# Designing a minibinder against a DUF3846 domain-containing protein

The target was a DUF3846 domain-containing protein, or possibly a single domain of it. Its site combined a helical surface bearing charged side chains with loops bearing hydrophobic ones. All structures and binding effects described here were predicted by computation, and none were measured.

Target sequence: MTKSNMVTMVTVKASGEIVEAEVAINNLRAFQTAVGGDIQVIPYCELFEHKDIIRKCIALCDEEGKLKGKPVNRTATAMWHRGLAERLGAFRMDVLVGDIAFVFGDPEIMAQF

Starting minibinder, 90 residues: NEISEEELEELFEKMSAEEIFDYIIKKYGIEYDPDDPKYQYFEQLLLSLIDAAMELVKKSEEIKIKTLKWFRKNLKLIIEAMKEFRKENQ

Predicted starting complex, target first:
């Protein structure tokens, strides 16, 4: 039986394209490559619907995405705004830029993040 | 003058996000330059809010009622920000 440290990473690209991969939880480079820079955790973006199942997730962006002039990610921004509305009844007058990675998996493995 | 919750519900049911955006801009008399990066950010911000609202209103009647109020409140904030930006650039 294969012992797993694998999690699912779904990358929502600024284009709207969605890419899914299995990655090791300790493979920082995979997460950095997905967002195109040093990673930053996006607050209040903690649920992701995957194959009709709502998963608790960690959402990652490029820490320097706005400084780099990356394009607005309309799809991910809408997901973030939806989460703020559902969880807090809140709004941030702000956008997400660049490619956004949503990471989820076994709670014991995700706890290592 | 403001878009009512009933009107918003109808818009979300009948129109695309882009059509709703255009309707709002015309309704509130917003003049903007689509090539100005600041207006492009406001455009993407409002489109993202519309996208979020369109998904939320489909979930349940309770969520829809909350969403319509939430959207109207935040639409006012965005519209006021766009108007203030225009004043600063005249």
């Amino acid at each position: 039986m294969t012992k797993s440290n694998m999690v699912t990473m779904v990358t929502v690209k600024a284009s709207g394209e969605i890419v899914e991969a299995e990655v090791a939880i300790n493979n920082l480079r995979a997460f950095q490559t997905a967002v195109g820079g040093d990673i930053q955790v996006i607050p209040y973006c903690e649920l992701f619907e995957h194959k009709d199942i709502i998963r608790k997730c960690i959402a990652l962006c490029d820490e320097e995405g706005k400084l780099k002039g990356k394009p607005v990610n309309r799809t991910a921004t809408a997901m973030w705004h939806r989460g703020l509305a559902e969880r807090l009844g809140a709004f941030r007058m702000d956008v997400l830029v660049g490619d956004i990675a949503f990471v989820f998996g076994d709670p014991e493995i995700m706890a290592q993040f | 003058n403001e878009i009512s919750e009933e009107e918003l519900e109808e818009l979300f049911e009948k129109m695309s996000a882009e059509e709703i955006f255009d309707y709002i801009i015309k309704k509130y008399g917003i003049e903007y330059d689509p090539d100005d990066p600041k207006y492009q950010y406001f455009e993407q911000l409002l489109l993202s809010l519309i996208d979020a609202a369109m998904e939320l209103v489909k979930k349940s009647e309770e969520i829809k009622i909350k969403t319509l109020k939430w959207f109207r409140k935040n639409l006012k904030l965005i519209i006021e920000a766009m108007k203030e930006f225009r004043k600063e650039n005249q």

Helix 3 of the binder lay along the target's helical surface. Binder D51, together with E18 from helix 2, formed salt bridges with target R74, while binder K59 paired with target E86. Side chains from binder helices 3 and 4 met the target's loop residues F91, M93 and V95. Each variant was made from the running best and compared with it, and its changes were carried forward only if it took that design's place.

## Helix 3 and its neighbors in helix 4

Variant 1 made the changes Q44D, S48A and L56G in binder helix 3, and was predicted to strongly destabilize the complex. Q44 had rested against target V72, S48 had hydrogen-bonded to the backbone of target R74, and L56 had covered target R82 and E86. The variant could not be placed reliably on the target. Alanine lacks serine's hydroxyl, and glycine both removes packing surface and loosens helices, so several causes were plausible.

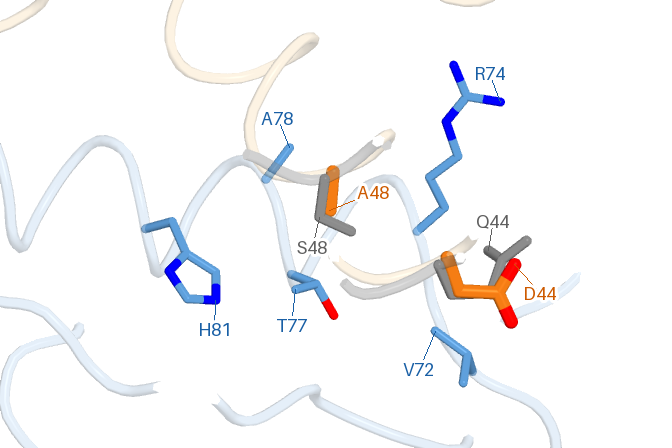
S48A and Q44D are shown near target V72, R74, T77 and A78, with old side chains in gray, new ones in orange and target residues in blue. These views use one predicted model apiece and draw its polar contacts as dashes; the text goes by what most predictions agree on, which may be fewer bonds.

Variant 2 combined Y41V in helix 3 with N74S and I78R in helix 4, and was computed to be highly unfavorable. Binder Y41 had contacted target V95, while N74 and I78 had flanked target F91. No dependable bound structure emerged. The smaller side chains may have left gaps, and arginine would have brought a charge beside a nonpolar ring.

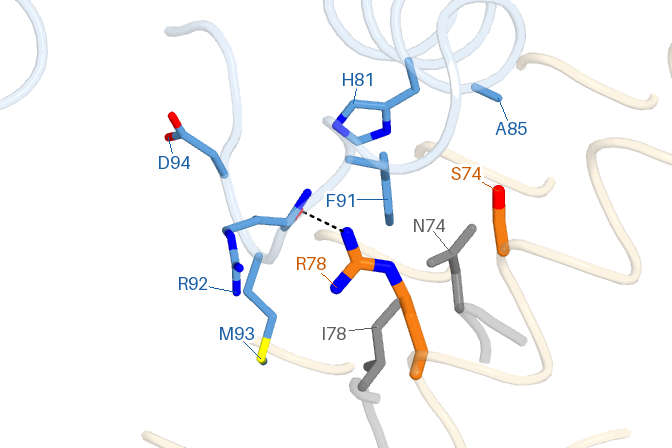
I78R and N74S appear beside target F91, R92 and M93.

In variant 3, L45W and A52K in helix 3 were predicted to be very harmful. L45 had nestled among target F91, M93 and V95, and A52 had sat against target H81 and R82. The new arrangement was uncertain, but both replacements added bulk where space was probably limited, and lysine risked repulsion from target R82.

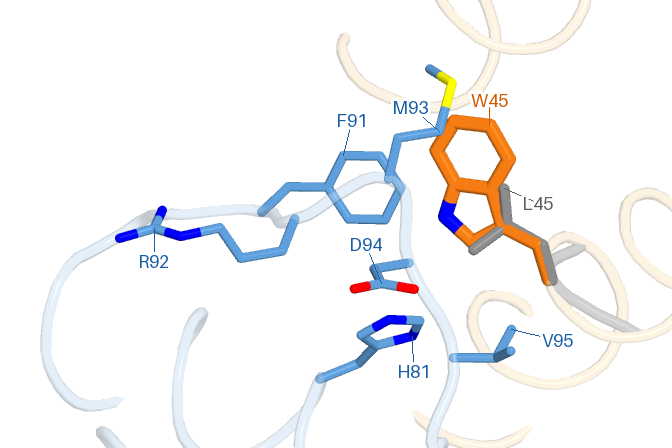
L45W is laid onto the earlier design's pose, among target H81, F91, M93 and V95.

Variant 4 paired D51E in helix 3 with N74A in helix 4, and was predicted to stabilize the complex. The longer E51 kept the salt bridge to target R74 and also lay against that residue. Binder A74 still touched target F91, now without a polar amide beside the ring. Elsewhere, binder L45 and L49 gained contact with target H81, and binder L77 with target F91. The fit may have become closer, though neither change was tested alone. Both were carried forward in the new running best.

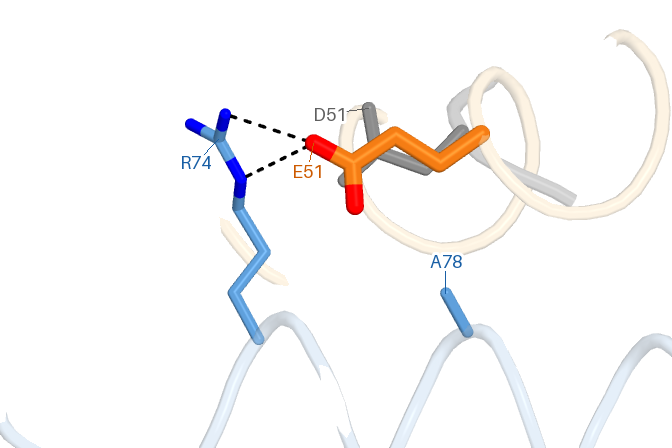
D51E is shown with target R74 and A78.

## The hydrophobic loop and the salt bridges

M15Y, Y41W and L77Q made up variant 5, which was predicted to be strongly deleterious. M15, in a binder loop, had made no lasting target contact. In the running best, Y41 hydrogen-bonded to the backbone of target M93 and touched target V95, while L77 met target F91. Tryptophan lacks tyrosine's hydroxyl and glutamine is more polar than leucine, but without a trustworthy model of the complex the cause remained open.

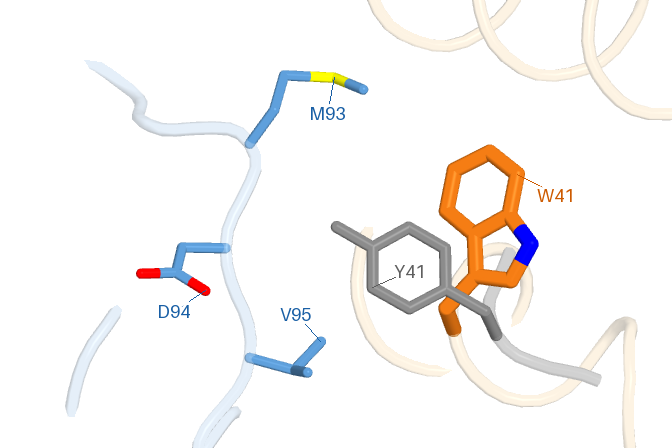
Y41W appears next to target M93, D94 and V95.

Variant 6, with E18L and A74V, was computed to be very unfavorable. Binder E18 had paired with target R74, and binder A74 had touched target F91. The new contacts could not be established. Leucine cannot form a salt bridge, and branched valine suits a helix less well than alanine, so either change could have contributed.

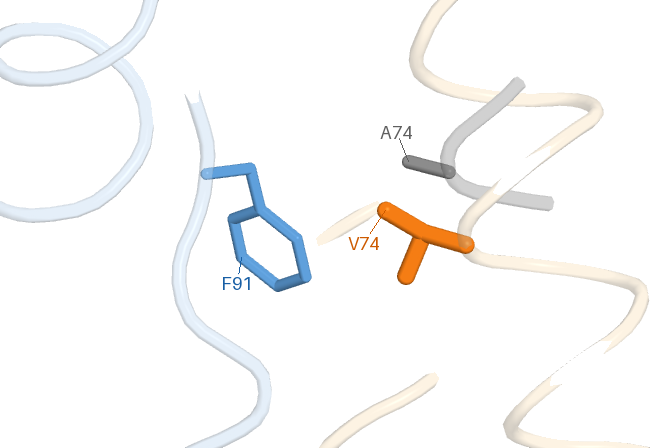
Binder A74V is drawn with target F91.

Variant 7 introduced E18M, Y41M and K59R, and was predicted to destabilize the complex greatly. M18 lost the salt bridge to target R74. M41 still reached target V95 but gave up the hydrogen bond to the M93 backbone. R59 remained paired with target E86, yet its positive charge also came near target R82. Lost polar contacts and added repulsion probably outweighed the new contacts of binder L45 with target F91 and binder E55 with target R82.

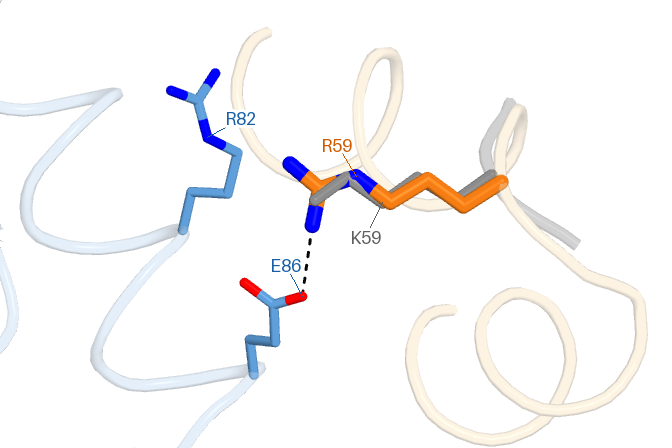
K59R is shown alongside target R82 and E86.

For variant 8, E18D, L45E and E51D were predicted to be severely harmful. Binder E18 and E51 had both paired with target R74, and L45 had lain against target H81, M93 and V95. No reliable binding arrangement was found. Burying a carboxylate at position 45 was a likely cost, since charged groups give up water reluctantly, and the shorter D18 may also have struggled to reach its partner.

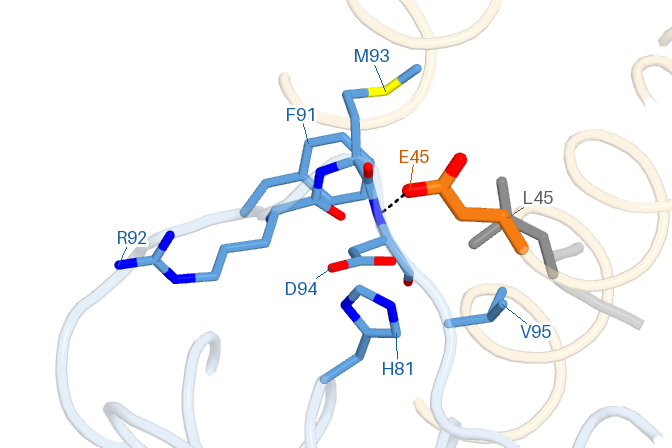
L45E appears among target H81, F91, M93 and V95.

Variant 9 carried E51D, A52S and A74N, a combination computed to be strongly unfavorable. Binder E51 had engaged target R74, binder A74 had met target F91, and A52 had fitted against target A78, H81 and R82. The variant's placement was unresolved. Because two changes were reversions, this was the starting design plus A52S. Undoing the earlier gain presumably explained part of the loss, and the remainder suggested that a hydroxyl fitted poorly at position 52.

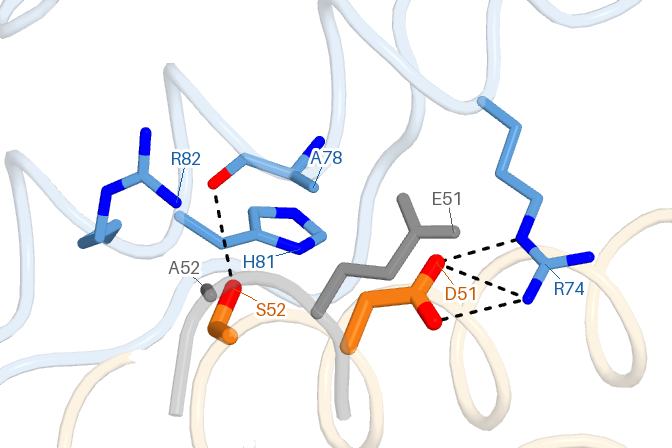
A52S and E51D are shown with target R74, A78, H81 and R82.

Variant 10 joined E51D to L77Q and F85Y in helix 4, and was predicted to be beneficial. D51 kept the salt bridge to target R74 without glutamate's extra packing, and Q77 touched target F91 as leucine had. Binder position 85 made no persistent target contact before or after. These contacts did not explain the gain. The variant became the running best, differing from the start by N74A, L77Q and F85Y.

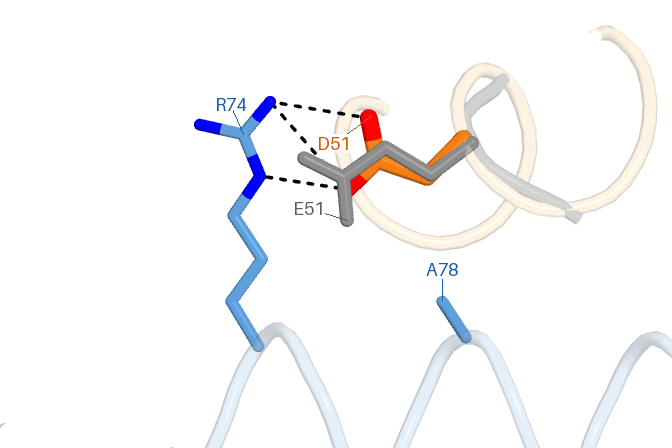
E51D is drawn beside target R74 and A78.

In variant 11, M15Y and A74G were predicted to be neutral. Binder position 15 still had no steady partner, and G74 only grazed target F91, which alanine had contacted more fully. Target H81 lost its contact with binder L49 and gained one with W70. Small effects may have cancelled, and neither change was kept.

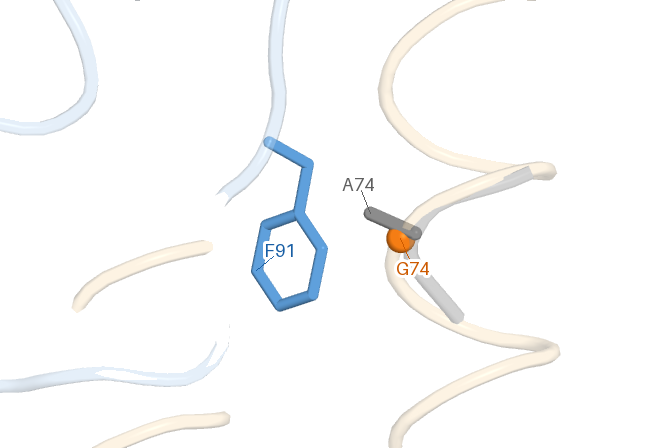
Binder A74G appears with target F91.

## Along the target's helical surface

Variant 12 placed E55R, L56F and K59E in helix 3, and was predicted to be highly deleterious. E55 had only brushed target R82, whereas R55 brought a like charge close to it while pairing with target E49. F56 added target A85 to leucine's contacts with R82 and E86. E59 paired with target R82 but sat near the negative E86, formerly lysine's partner. Binder L45, L49 and A52 also lost contact with target H81. Each new salt bridge thus came with a nearby repulsion, which may have offset its value.

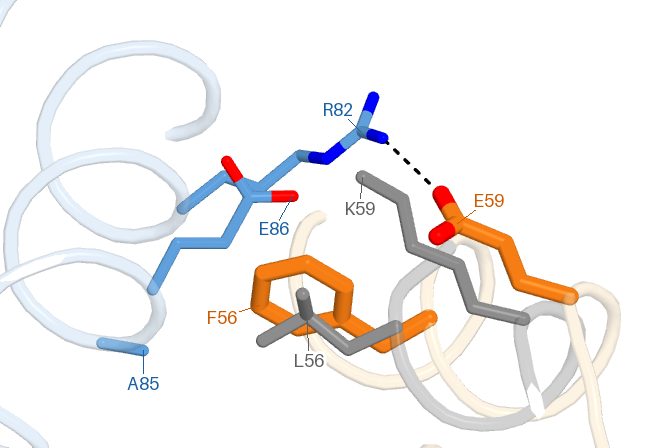
L56F and K59E are shown against target R82, A85 and E86.

L45V, L56M and A74V, the changes in variant 13, were predicted to destabilize the complex substantially. V45 kept target M93 and gained F91, but no longer reached H81 or V95. M56 stayed on target R82 and exchanged E86 for A85, while binder V74 still met target F91. The binder also lost the S48 hydrogen bond, the K59 salt bridge and the contact of Q77 with target F91. Even swaps among nonpolar residues, it seemed, could shift the fit enough to break polar contacts elsewhere.

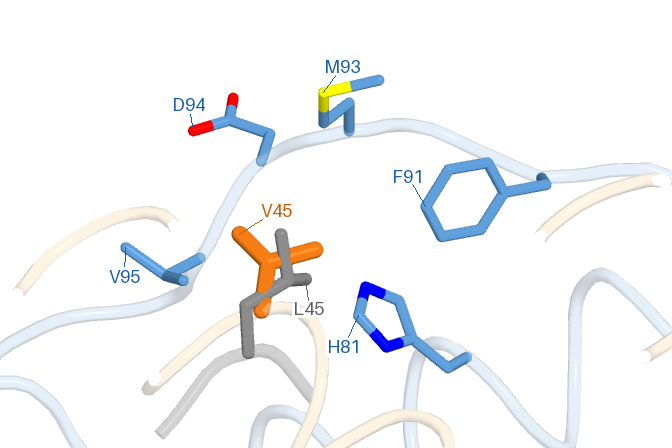
L45V is drawn among target H81, F91, M93 and V95.

Variant 14 combined A17D in helix 2 with S48G and L56K in helix 3, and was computed to be very unfavorable. A17 had lightly touched target R74, S48 had bonded to that residue's backbone, and L56 had rested on target R82 and E86. The modelled complex was too uncertain to interpret. Losing the serine hydroxyl, weakening the helix and adding positive charge near target R82 were all possible causes.

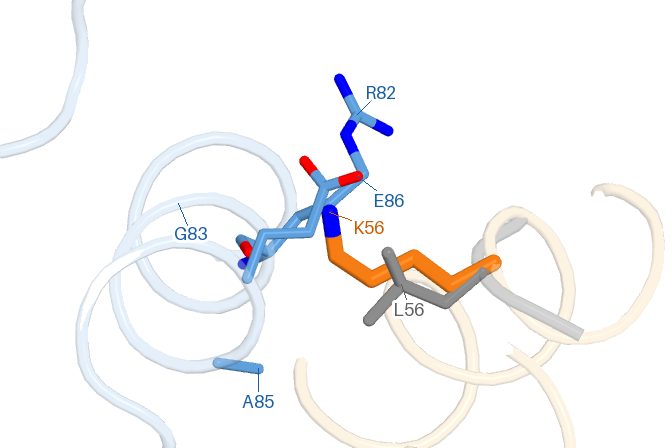
L56K is laid onto the earlier design's pose, near target R82, A85 and E86.

Variant 15, comprising I3L, Y39D and E55A, was predicted to be harmless but no improvement. Binder positions 3, in a loop, and 39, in helix 3, had no regular target contact in either form. A55 settled against target R82, which glutamate had only skimmed, suggesting that the acid was dispensable here. The running best stayed as it was.

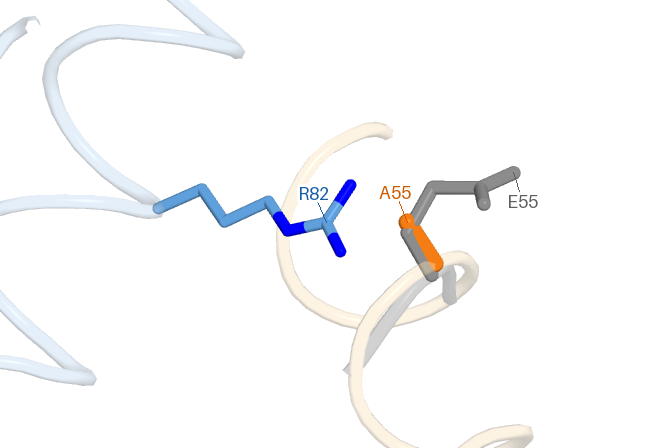
E55A is shown next to target R82.

With Q44I and E55K in helix 3, variant 16 was predicted to be harmful. I44 kept glutamine's contact with target V72 and added target R74. K55 formed a salt bridge to target E49, but also lay against the positive target R82. Read alongside variants 12 and 15, this suggested that position 55 tolerated losing its negative charge better than acquiring a positive one, although it was never changed alone.

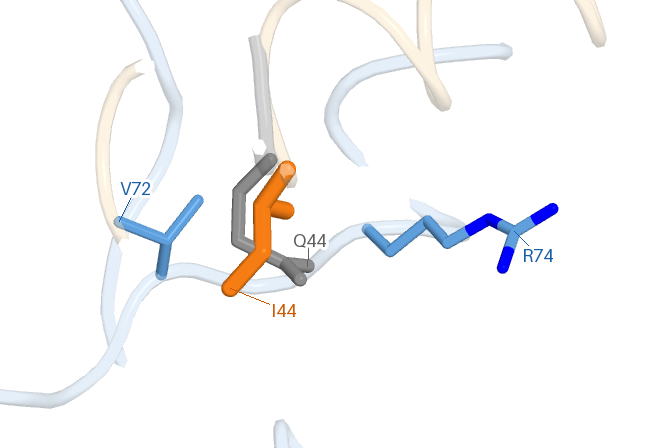
Q44I appears with target V72 and R74.

## Around target F91 and E86

Variant 17 brought together Y41W, W70I and A74L, and was computed to be favorable. W41 lost tyrosine's backbone hydrogen bond but lay against target M93 and V95. In helix 4, I70 gave up tryptophan's hydrogen bond to the backbone of target A90 and contacted target A85, G89, A90 and F91. Binder L74 reached beyond target F91 to R92 and M93.

Binder A52 and L56 also gained contact with target F91, while L45, S48 and A52 lost contact with target H81, A78 and R82, respectively. Broader nonpolar coverage of the loop probably compensated for these losses, though no single change could be credited. All three were carried forward in the new running best.

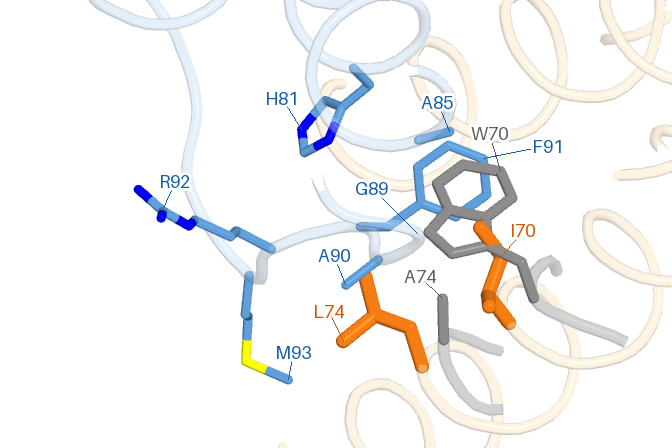
W70I and A74L are shown with target A85, G89, A90, F91, R92 and M93.

Variant 18 made A53M and K59E in helix 3, and was predicted to strongly destabilize the complex. M53, like alanine, made only glancing contact with target F91. As in variant 12, E59 traded the salt bridge with target E86 for one with R82 while remaining near E86's negative charge. Binder A52 and F71 lost contact with target F91, and I70 with target A85. Repulsion, added bulk or both may have disturbed the fit.

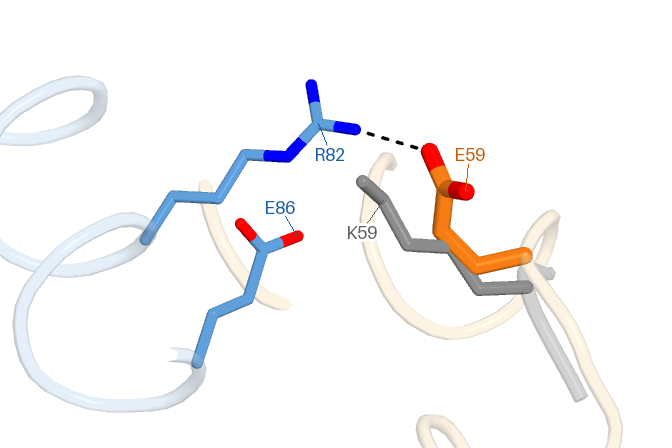
K59E is drawn beside target R82 and E86.

## The interface as a whole

Variant 17 was the best design overall and was predicted to form a far more stable complex than the starting design. It carried Y41W, W70I, N74L, L77Q and F85Y, and its interface was modelled with confidence.

Final sequence: NEISEEELEELFEKMSAEEIFDYIIKKYGIEYDPDDPKYQWFEQLLLSLIDAAMELVKKSEEIKIKTLKIFRKLLKQIIEAMKEYRKENQ

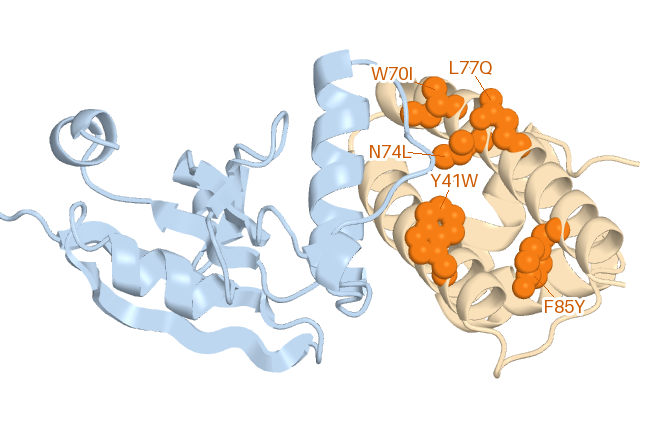
The whole final complex is shown with the target in pale blue, the binder in pale orange and side chains that differ from the start as orange spheres.

The predictions favored broad hydrophobic coverage of target F91, M93 and V95, supplied by binder W41, L45, L49, I70, F71 and L74. Along the target's helical surface, the favored designs kept a small nonpolar residue at binder position 52, leucine at 56 and a hydrogen-bonding serine at 48. They also kept acids at binder positions 18 and 51 for target R74, and lysine at 59 for target E86.

These preferences were inferred from grouped changes, and Y41W and L77Q each appeared in both favorable and unfavorable variants. Within that limit, the predictions argued against changing the size or charge of binder L45, putting larger or polar residues at 52, and removing the polar contacts of E18 or S48. They also favored keeping positive charge at binder position 55 away from target R82, and negative charge at 59 away from target E86, even when a new salt bridge came with it.